The starting design is a 118-residue nanobody that sits across a helix of its target, with CDR2 against the loop following that helix and CDR3 along a neighbouring strand. The target is a bacterial protein containing a HicB-like antitoxin domain.

Target sequence: MKKHFPVIIEQDGDGVYIVECPILKGCRSYGHTIDEAMKNIGEAIAVSVEDDFQESDISFIGMRDLELAV

Starting nanobody: QVKLEESGGGLVQAGGSLRLSCAASGRTDSISPNGWFRQTPGKERELVAAISSSGSWTHYADSVKGRFTISRDNAKSTVYLQMNSLKPEDTAVYYCAAYDREEMRNYWGPGTQVTVSS

The two are predicted to dock like this:
């Protein structure tokens, strides 16, 4: 059975892609391309599921970048 | 620094069994192995089995479910993979993996070759 793991993708000042799975505590990775970062976090996720992981009825739909003048 | 060392690979005939071990040394208080992957030349590494830090939760790839059993001995910082009813399709280099939160990546051992002949 396949399960969905949301992944947040950011890029640091050196151009490195930083990725995080927010539903797994402390599960981050990186790569020099998005494809590399996604492969790396997929492998990390695969070994990071712990006893307290619970599947939720709430589905992840997306993330948006909202700009506001504050 | 953490070191992972796989052992127990080798040549075995189809239908046979092997038991792999992955011993961790070094920073074992913060990094421990939690899974086994395998890779054939020209293909991406694939998950074989994963185990929670306590050992009570396990997950298996469909291709090995019912034939392979992952386990751990936390006093020895060691993870095992019992491989029964081996098939030629199981031929691969087997890697144990430990996720390192500080380095934000998996650590891998050097791998152990498993070859299953028909």
């Amino acid at each position: 059975m396949k399960k969905h793991f949301p992944v947040i993708i950011e890029q640091d000042g050196d151009g490195v892609y930083i990725v995080e799975c927010p539903i797994l505590k402390g599960c981050r990775s990186y790569g020099h391309t998005i494809d590399e970062a996604m492969k790396n976090i997929g492998e990390a996720i695969a070994v990071s599921v712990e006893d307290d992981f619970q599947e939720s009825d709430i589905s992840f739909i997306g993330m948006r970048d909202l700009e506001l003048a504050v | 620094q953490v070191k992972l060392e796989e052992s127990g690979g080798g040549l075995v005939q189809a239908g046979g069994s092997l038991r792999l071990s992955c011993a961790a040394s070094g920073r074992t208080d913060s990094i421990s192995p939690n899974g086994w992957f395998r890779q054939t030349p020209g293909k991406e590494r694939e998950l074989v089995a994963a185990i929670s830090s306590s050992g009570s939760w396990t997950h298996y790839a469909d291709s090995v479910k019912g034939r392979f059993t992952i386990s751990r001995d936390n006093a020895k910082s060691t993870v095992y993979l019992q491989m029964n009813s081996l098939k030629p399709e199981d031929t691969a280099v087997y890697y144990c993996a430990a996720y390192d939160r500080e380095e934000m990546r998996n650590y891998w051992g050097p791998g152990t070759q498993v070859t299953v002949s028909s």

Nothing here is measured in a lab: every structure and every verdict comes from a computer prediction. Residues are numbered sequentially along each chain, not by an antibody scheme.

The nanobody's framework residues Phe37, Leu47 and Trp108 cover target helix residues Glu43, Ala46 and Val47, and its Arg45 forms a salt bridge with Glu43. In CDR2, Ser52, Ser53, Ser54 and Ser56 offer hydrogen bonds to the target's acidic Glu50 and Asp51, while Trp57 rests on target Val49. In CDR3, Tyr99 bonds to the target backbone at Gly26 and Arg28, and Met104 lies over target Ile18, Arg28, Ser29 and Tyr30.

Q: Is A50L+S52D predicted to favour binding or disfavour it?

A: It disfavours it heavily, compared with the starting design. Binder Ala50 only grazes target Ala46, while Ser52 leans on target Glu50 and hydrogen bonds to Asp51. The mutant cannot be placed reliably on the target. An aspartate beside two carboxylates probably repels them, though leucine might also crowd the helix.

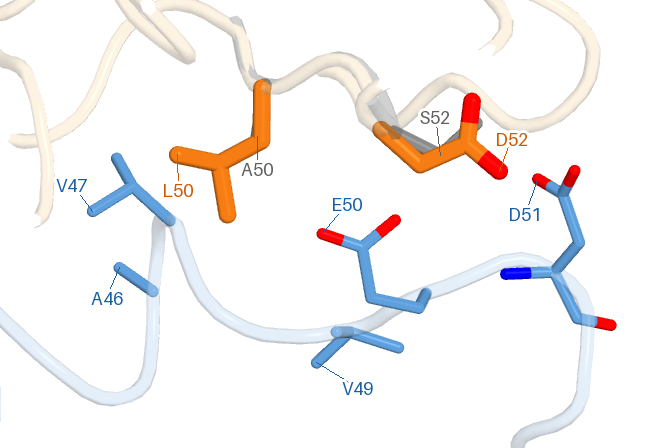
A50L+S52D overlaid on the earlier pose near target Ala46, Val47, Val49, Glu50 and Asp51, with old side chains gray, new ones orange and target residues blue. These views use one predicted model apiece and draw its polar contacts as dashes; the discussion ignores those that don't recur across predictions.

Q: Should we expect S32T to give the target a stronger partner than the best design so far?

A: Yes, a stronger predicted partner, and S32T is carried forward. Neither serine nor threonine at this CDR1 position keeps a steady contact with the target, so the contacts do not explain the gain. The branched threonine might help shape the loop.

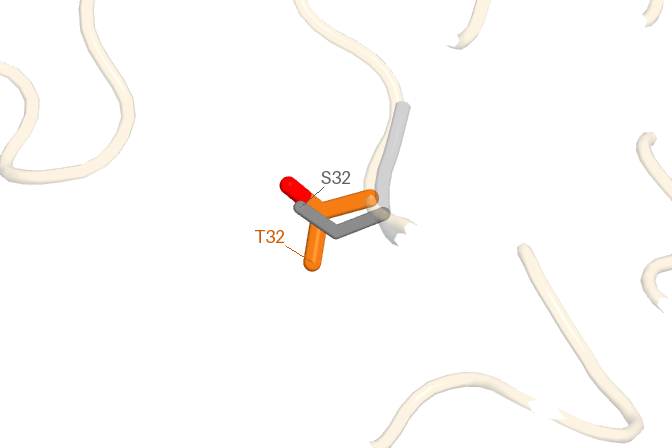
S32T, with no target residue near enough to be drawn.

Q: With G35P+S52L, does the modelled binder become less sticky toward the target?

A: Yes, far less sticky, with no dependable binding pose. Binder Gly35, in CDR1, just brushes target Val47, and proline there could strain the backbone. Leucine at 52 lacks the hydroxyl that bonds to target Asp51. Either mutation could be responsible.

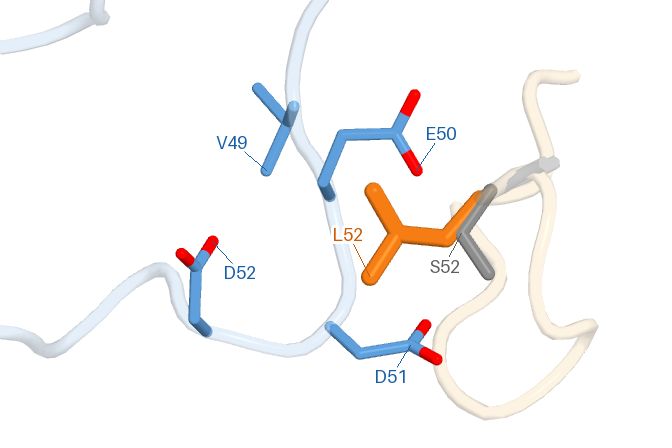
S52L overlaid on the earlier pose, beside target Val49, Glu50, Asp51 and Asp52.

Q: Does G35Q+S52T render the binder less effective at binding the target?

A: Yes, it is predicted to be much less effective, and its placement becomes uncertain. Threonine keeps a hydroxyl for target Asp51 but adds a methyl group, while glutamine puts a long side chain near target Val47 where glycine has none. Crowding at either site is plausible.

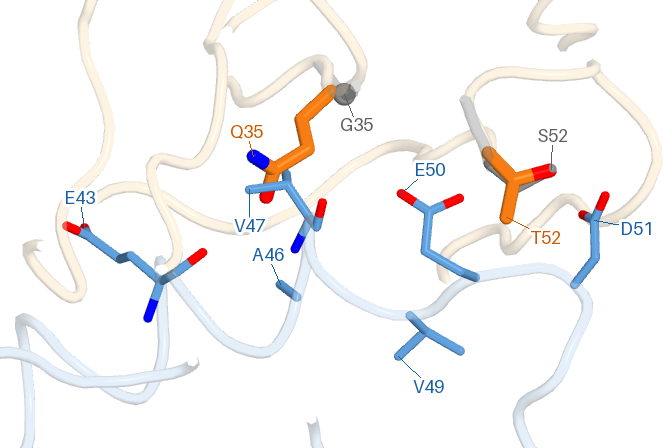
G35Q+S52T overlaid on the earlier pose, with target Glu43, Ala46, Val47, Val49, Glu50 and Asp51.

Q: Does M104T confer improved recognition of the target?

A: No, predicted recognition worsens sharply. In the best design so far, binder Met104 lies against target Arg28 and Tyr30 and makes a backbone hydrogen bond to Ser29. With threonine, no convincing complex forms. This mutation stands alone, so the loss belongs to position 104: a short, branched side chain presumably cannot cover the strand as the long, flexible methionine does.

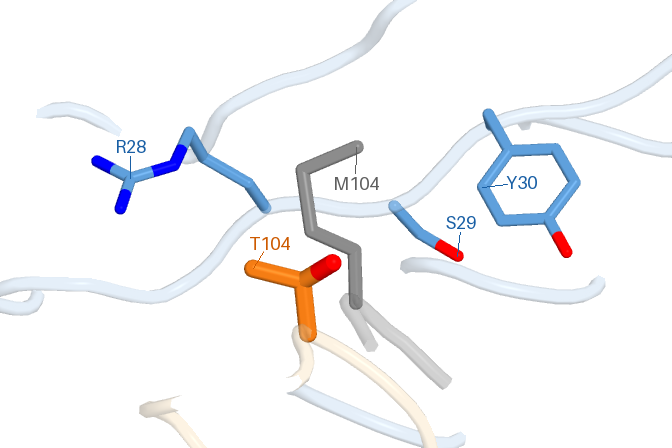
M104T beside target Arg28, Ser29 and Tyr30.

Q: Does S52R+S53H favour or disfavour binding in the prediction?

A: It strongly disfavours it. Binder Ser52 bonds to target Asp51, and Ser53 holds target Glu50 through both backbone and side chain; the mutant has no trustworthy pose. Arginine might seem a natural match for an acidic loop, but these larger residues may not fit where the serines do.

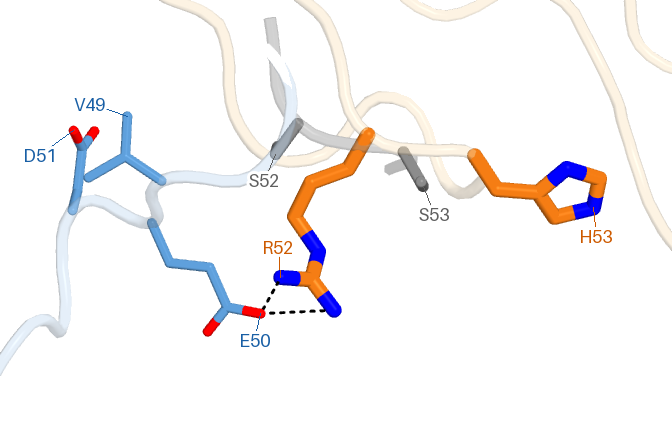
S52R+S53H beside target Val49, Glu50 and Asp51.

Q: Can you tell whether S53Y+W57V gives the target a stronger partner than the best design so far?

A: No, it gives a far weaker one by prediction, with no settled position on the target. Tyrosine puts a large ring in place of the serine bonded to target Glu50, and valine shrinks the side chain covering target Val49. The two effects on CDR2 cannot be separated here.

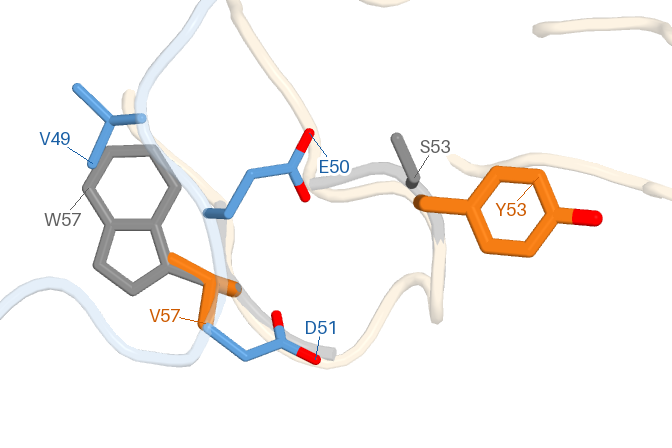
S53Y+W57V overlaid on the earlier pose, with target Val49, Glu50 and Asp51.

Q: With S56D+R101K, is the binder expected to become less sticky?

A: Yes, much less sticky. Before mutation, binder Ser56 hydrogen bonds to target Asp51, and Arg101 in CDR3 rests against target Gly26. Afterwards, no reliable arrangement emerges. Aspartate facing aspartate suggests repulsion, but lysine, though still positive, lacks arginine's flat guanidinium group and may share the blame.

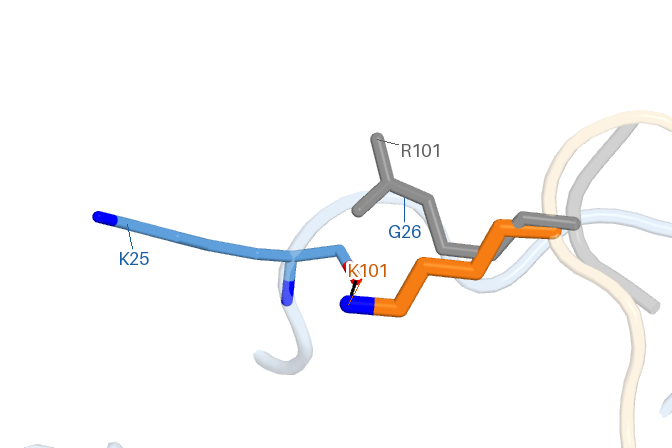
R101K beside target Lys25 and Gly26.

Q: Does G35A+S56Y make the binder less effective at binding?

A: Yes, far less effective in the model, which cannot place it with confidence. Alanine adds only a methyl group near target Val47, while tyrosine carries the hydroxyl at 56 well beyond the spot from which serine reaches target Asp51. Binder position 35 may have no spare room, but the tyrosine is an equally fair suspect.

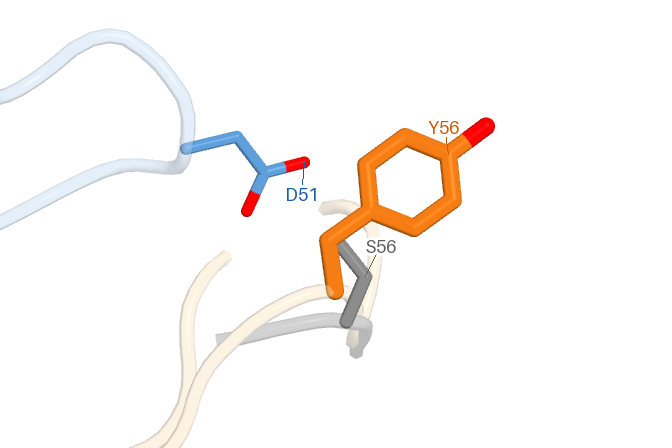
S56Y overlaid on the earlier pose, beside target Asp51.

Q: Does S52D+Y99T improve recognition of the target?

A: No, computed recognition is far poorer, and the pose is unresolved. Binder Tyr99 touches target Cys27 and Ala44 while bonding to the backbone of Gly26 and Arg28, a span probably too long for threonine. Yet Asp52 again brings negative charge to the target's acidic loop, so the cost of losing tyrosine alone is unknown.

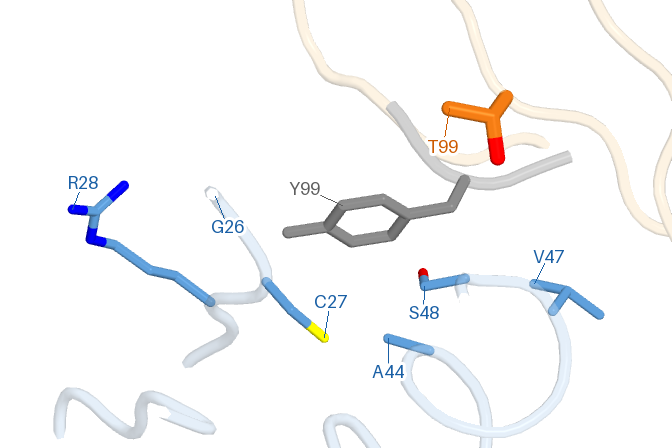
Y99T overlaid on the earlier pose, with target Gly26, Cys27, Arg28, Ala44, Val47 and Ser48.

Q: Is P33S+W57Q expected to favour binding or disfavour it?

A: It favours it, and both mutations join S32T in the best design so far. Binder Pro33 in CDR1 has no lasting target contact, whereas Ser33 hydrogen bonds to the backbone of target Val47. Gln57 lies against target Glu50 and Asp51, where tryptophan lies on Val49.

The surroundings shift too. Binder Phe37, Ala50 and Met104 pick up contacts with target Ala46, Val47 and Ile18 respectively, while binder Asn34 leaves Val47 and Ser53 gives up its bonds to Glu50. The new hydrogen bond and a more polar neighbour for the acidic loop may both contribute.

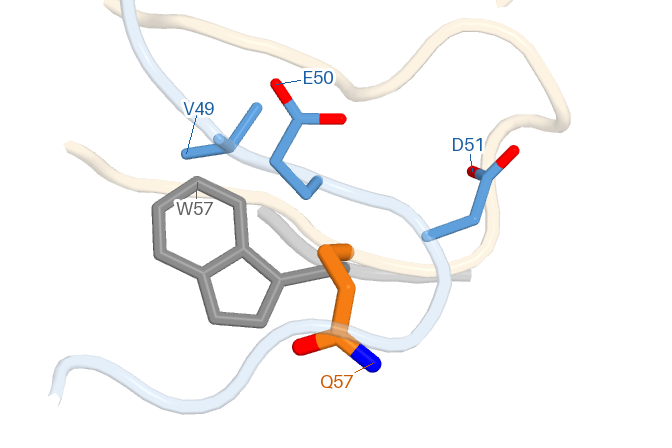
W57Q near target Val49, Glu50 and Asp51, with the old binder overlaid on the new pose.

Q: Would you say A50S+Q57R gives the target a stronger partner than the best design so far?

A: No, a weaker predicted partner. Binder Ser50 keeps alanine's contact with target Val47 and adds a hydrogen bond to its backbone. Arg57 forms a salt bridge with target Glu50 but no longer touches Asp51. Binder His59 also engages target Val49, Glu50 and Asp51, while Ser56 loses its bond to Asp51. The contacts do not readily explain the decline, and they show that added bonds need not make a better design.

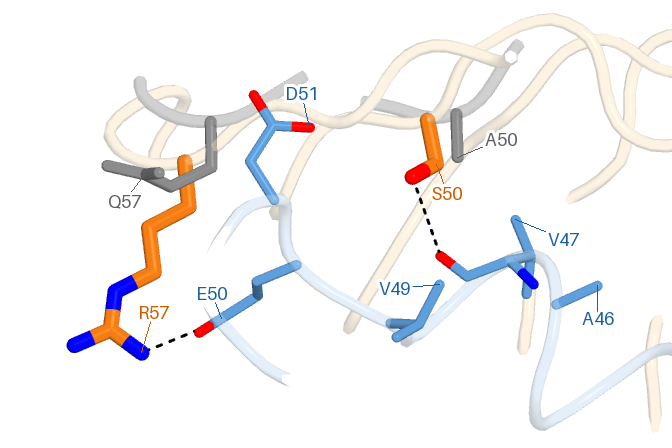
A50S+Q57R beside target Ala46, Val47, Val49, Glu50 and Asp51.

Q: With S56R, does the binder become less sticky toward the target?

A: No, it is predicted to be about equally sticky, and Ser56 stays. The serine's hydrogen bond to target Asp51 gives way to close contact and a salt bridge with the same residue. Position 56 can therefore accept a long side chain, perhaps because one favourable interaction with the carboxylate replaces another.

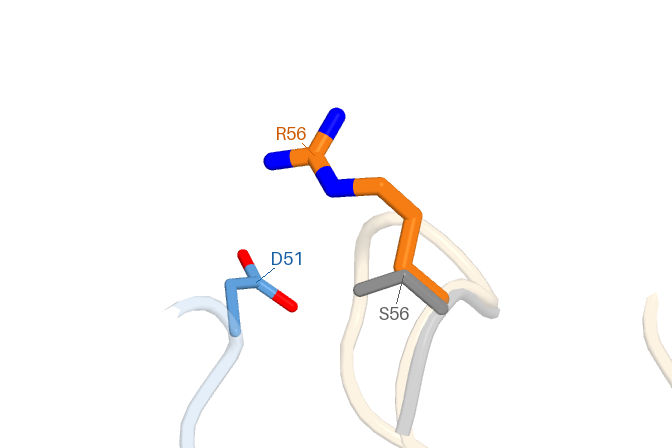
S56R beside target Asp51.

Q: Does S53N+S54Q render the binder less effective at binding the target?

A: No, it is predicted to be more effective, and both mutations are kept. At binder position 53, serine's side-chain bond to target Asp51 becomes a backbone bond from asparagine. Gln54 retains its backbone bond to Asp51 and trades the serine hydroxyl's bond for packing. Binder Gly55 and Ser56 gain backbone bonds to Asp51 as well. The pair seems to let CDR2 cradle this residue with its main chain, whose amide groups are well suited to holding a carboxylate.

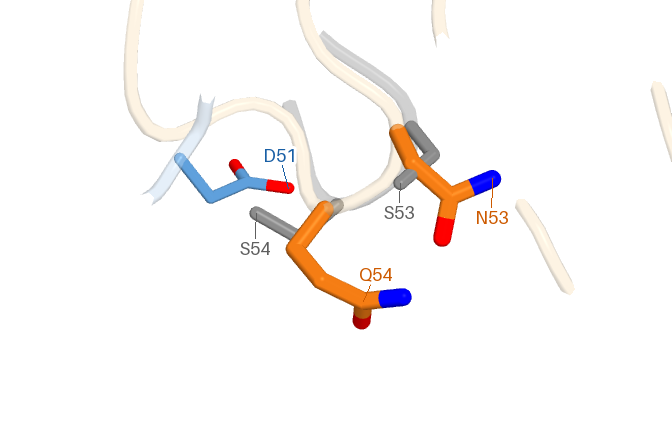
S53N+S54Q beside target Asp51.

Q: Does A50F+Y99E confer better recognition of the target?

A: No, modelled recognition falls steeply, leaving no credible pose. Binder Ala50 now sits against target Val47 and Val49, where a phenyl ring may be too large. Glutamate at 99 lacks both the ring that meets target Ala44 and the hydroxyl that can donate a hydrogen bond to the target backbone. Either loss of fit could be enough.

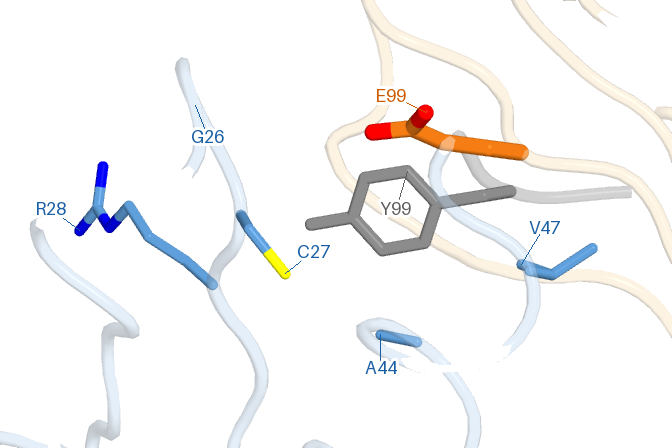
Y99E overlaid on the earlier pose, with target Gly26, Cys27, Arg28, Ala44 and Val47.

Q: Does S33P+R101E favour predicted binding or disfavour it?

A: It disfavours it greatly. Restoring proline removes binder Ser33's bond to target Val47. Binder Arg101 by now bonds to the backbone of target Lys25, despite their like charges, and forms a salt bridge with target Glu50; Glu101 keeps only the contact with Gly26. Binder Leu47 also loses target Val47, and Ala50 loses both Val47 and Val49. The charge reversal and the missing hydrogen bond may together loosen the fit on the helix.

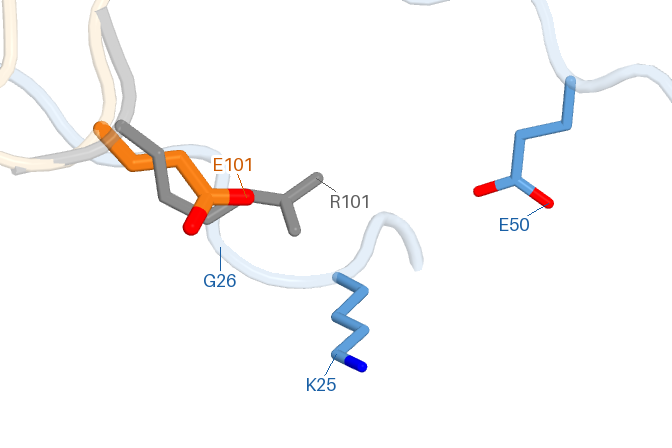
R101E beside target Lys25, Gly26 and Glu50.

The best design overall carries S32T+P33S+S53N+S54Q+W57Q. It is predicted to bind far better than the starting nanobody, with moderate confidence in the modelled interface.

Final nanobody: QVKLEESGGGLVQAGGSLRLSCAASGRTDSITSNGWFRQTPGKERELVAAISNQGSQTHYADSVKGRFTISRDNAKSTVYLQMNSLKPEDTAVYYCAAYDREEMRNYWGPGTQVTVSS

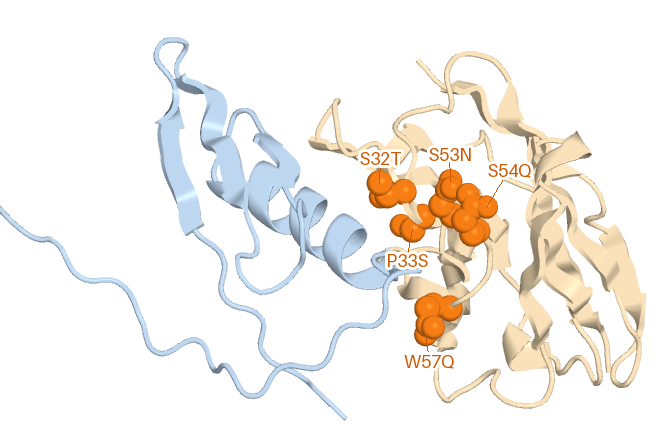
The whole final complex, with the target pale blue, the binder pale orange and side chains that differ from the start as orange spheres.

For this target, the predictions favour a binder that surrounds Asp51 with hydrogen bond donors. That means a small serine at binder position 52, followed by a loop that offers its backbone, as it does with Asn53 and Gln54. Serine or arginine serves at 56. Glutamine at 57, next to target Glu50, is favoured together with Ser33, which bonds to target Val47, and Thr32 helps without steady contact.

Over the target helix, the favoured design keeps hydrophobic Phe37, Leu47 and Trp108, a small Ala50, and Arg45 opposite target Glu43, although those four framework residues are untested. In CDR3 it keeps a long hydrophobic Met104 on the strand, an aromatic hydrogen bond donor in Tyr99, and a positive Arg101 within reach of target Glu50.

The clearest thing to avoid is shortening Met104 to threonine. The predictions also caution against acidic residues at binder positions 52, 56, 99 and 101, and against enlarging Gly35, Ala50 or Ser52, though these cautions all rest on paired mutations.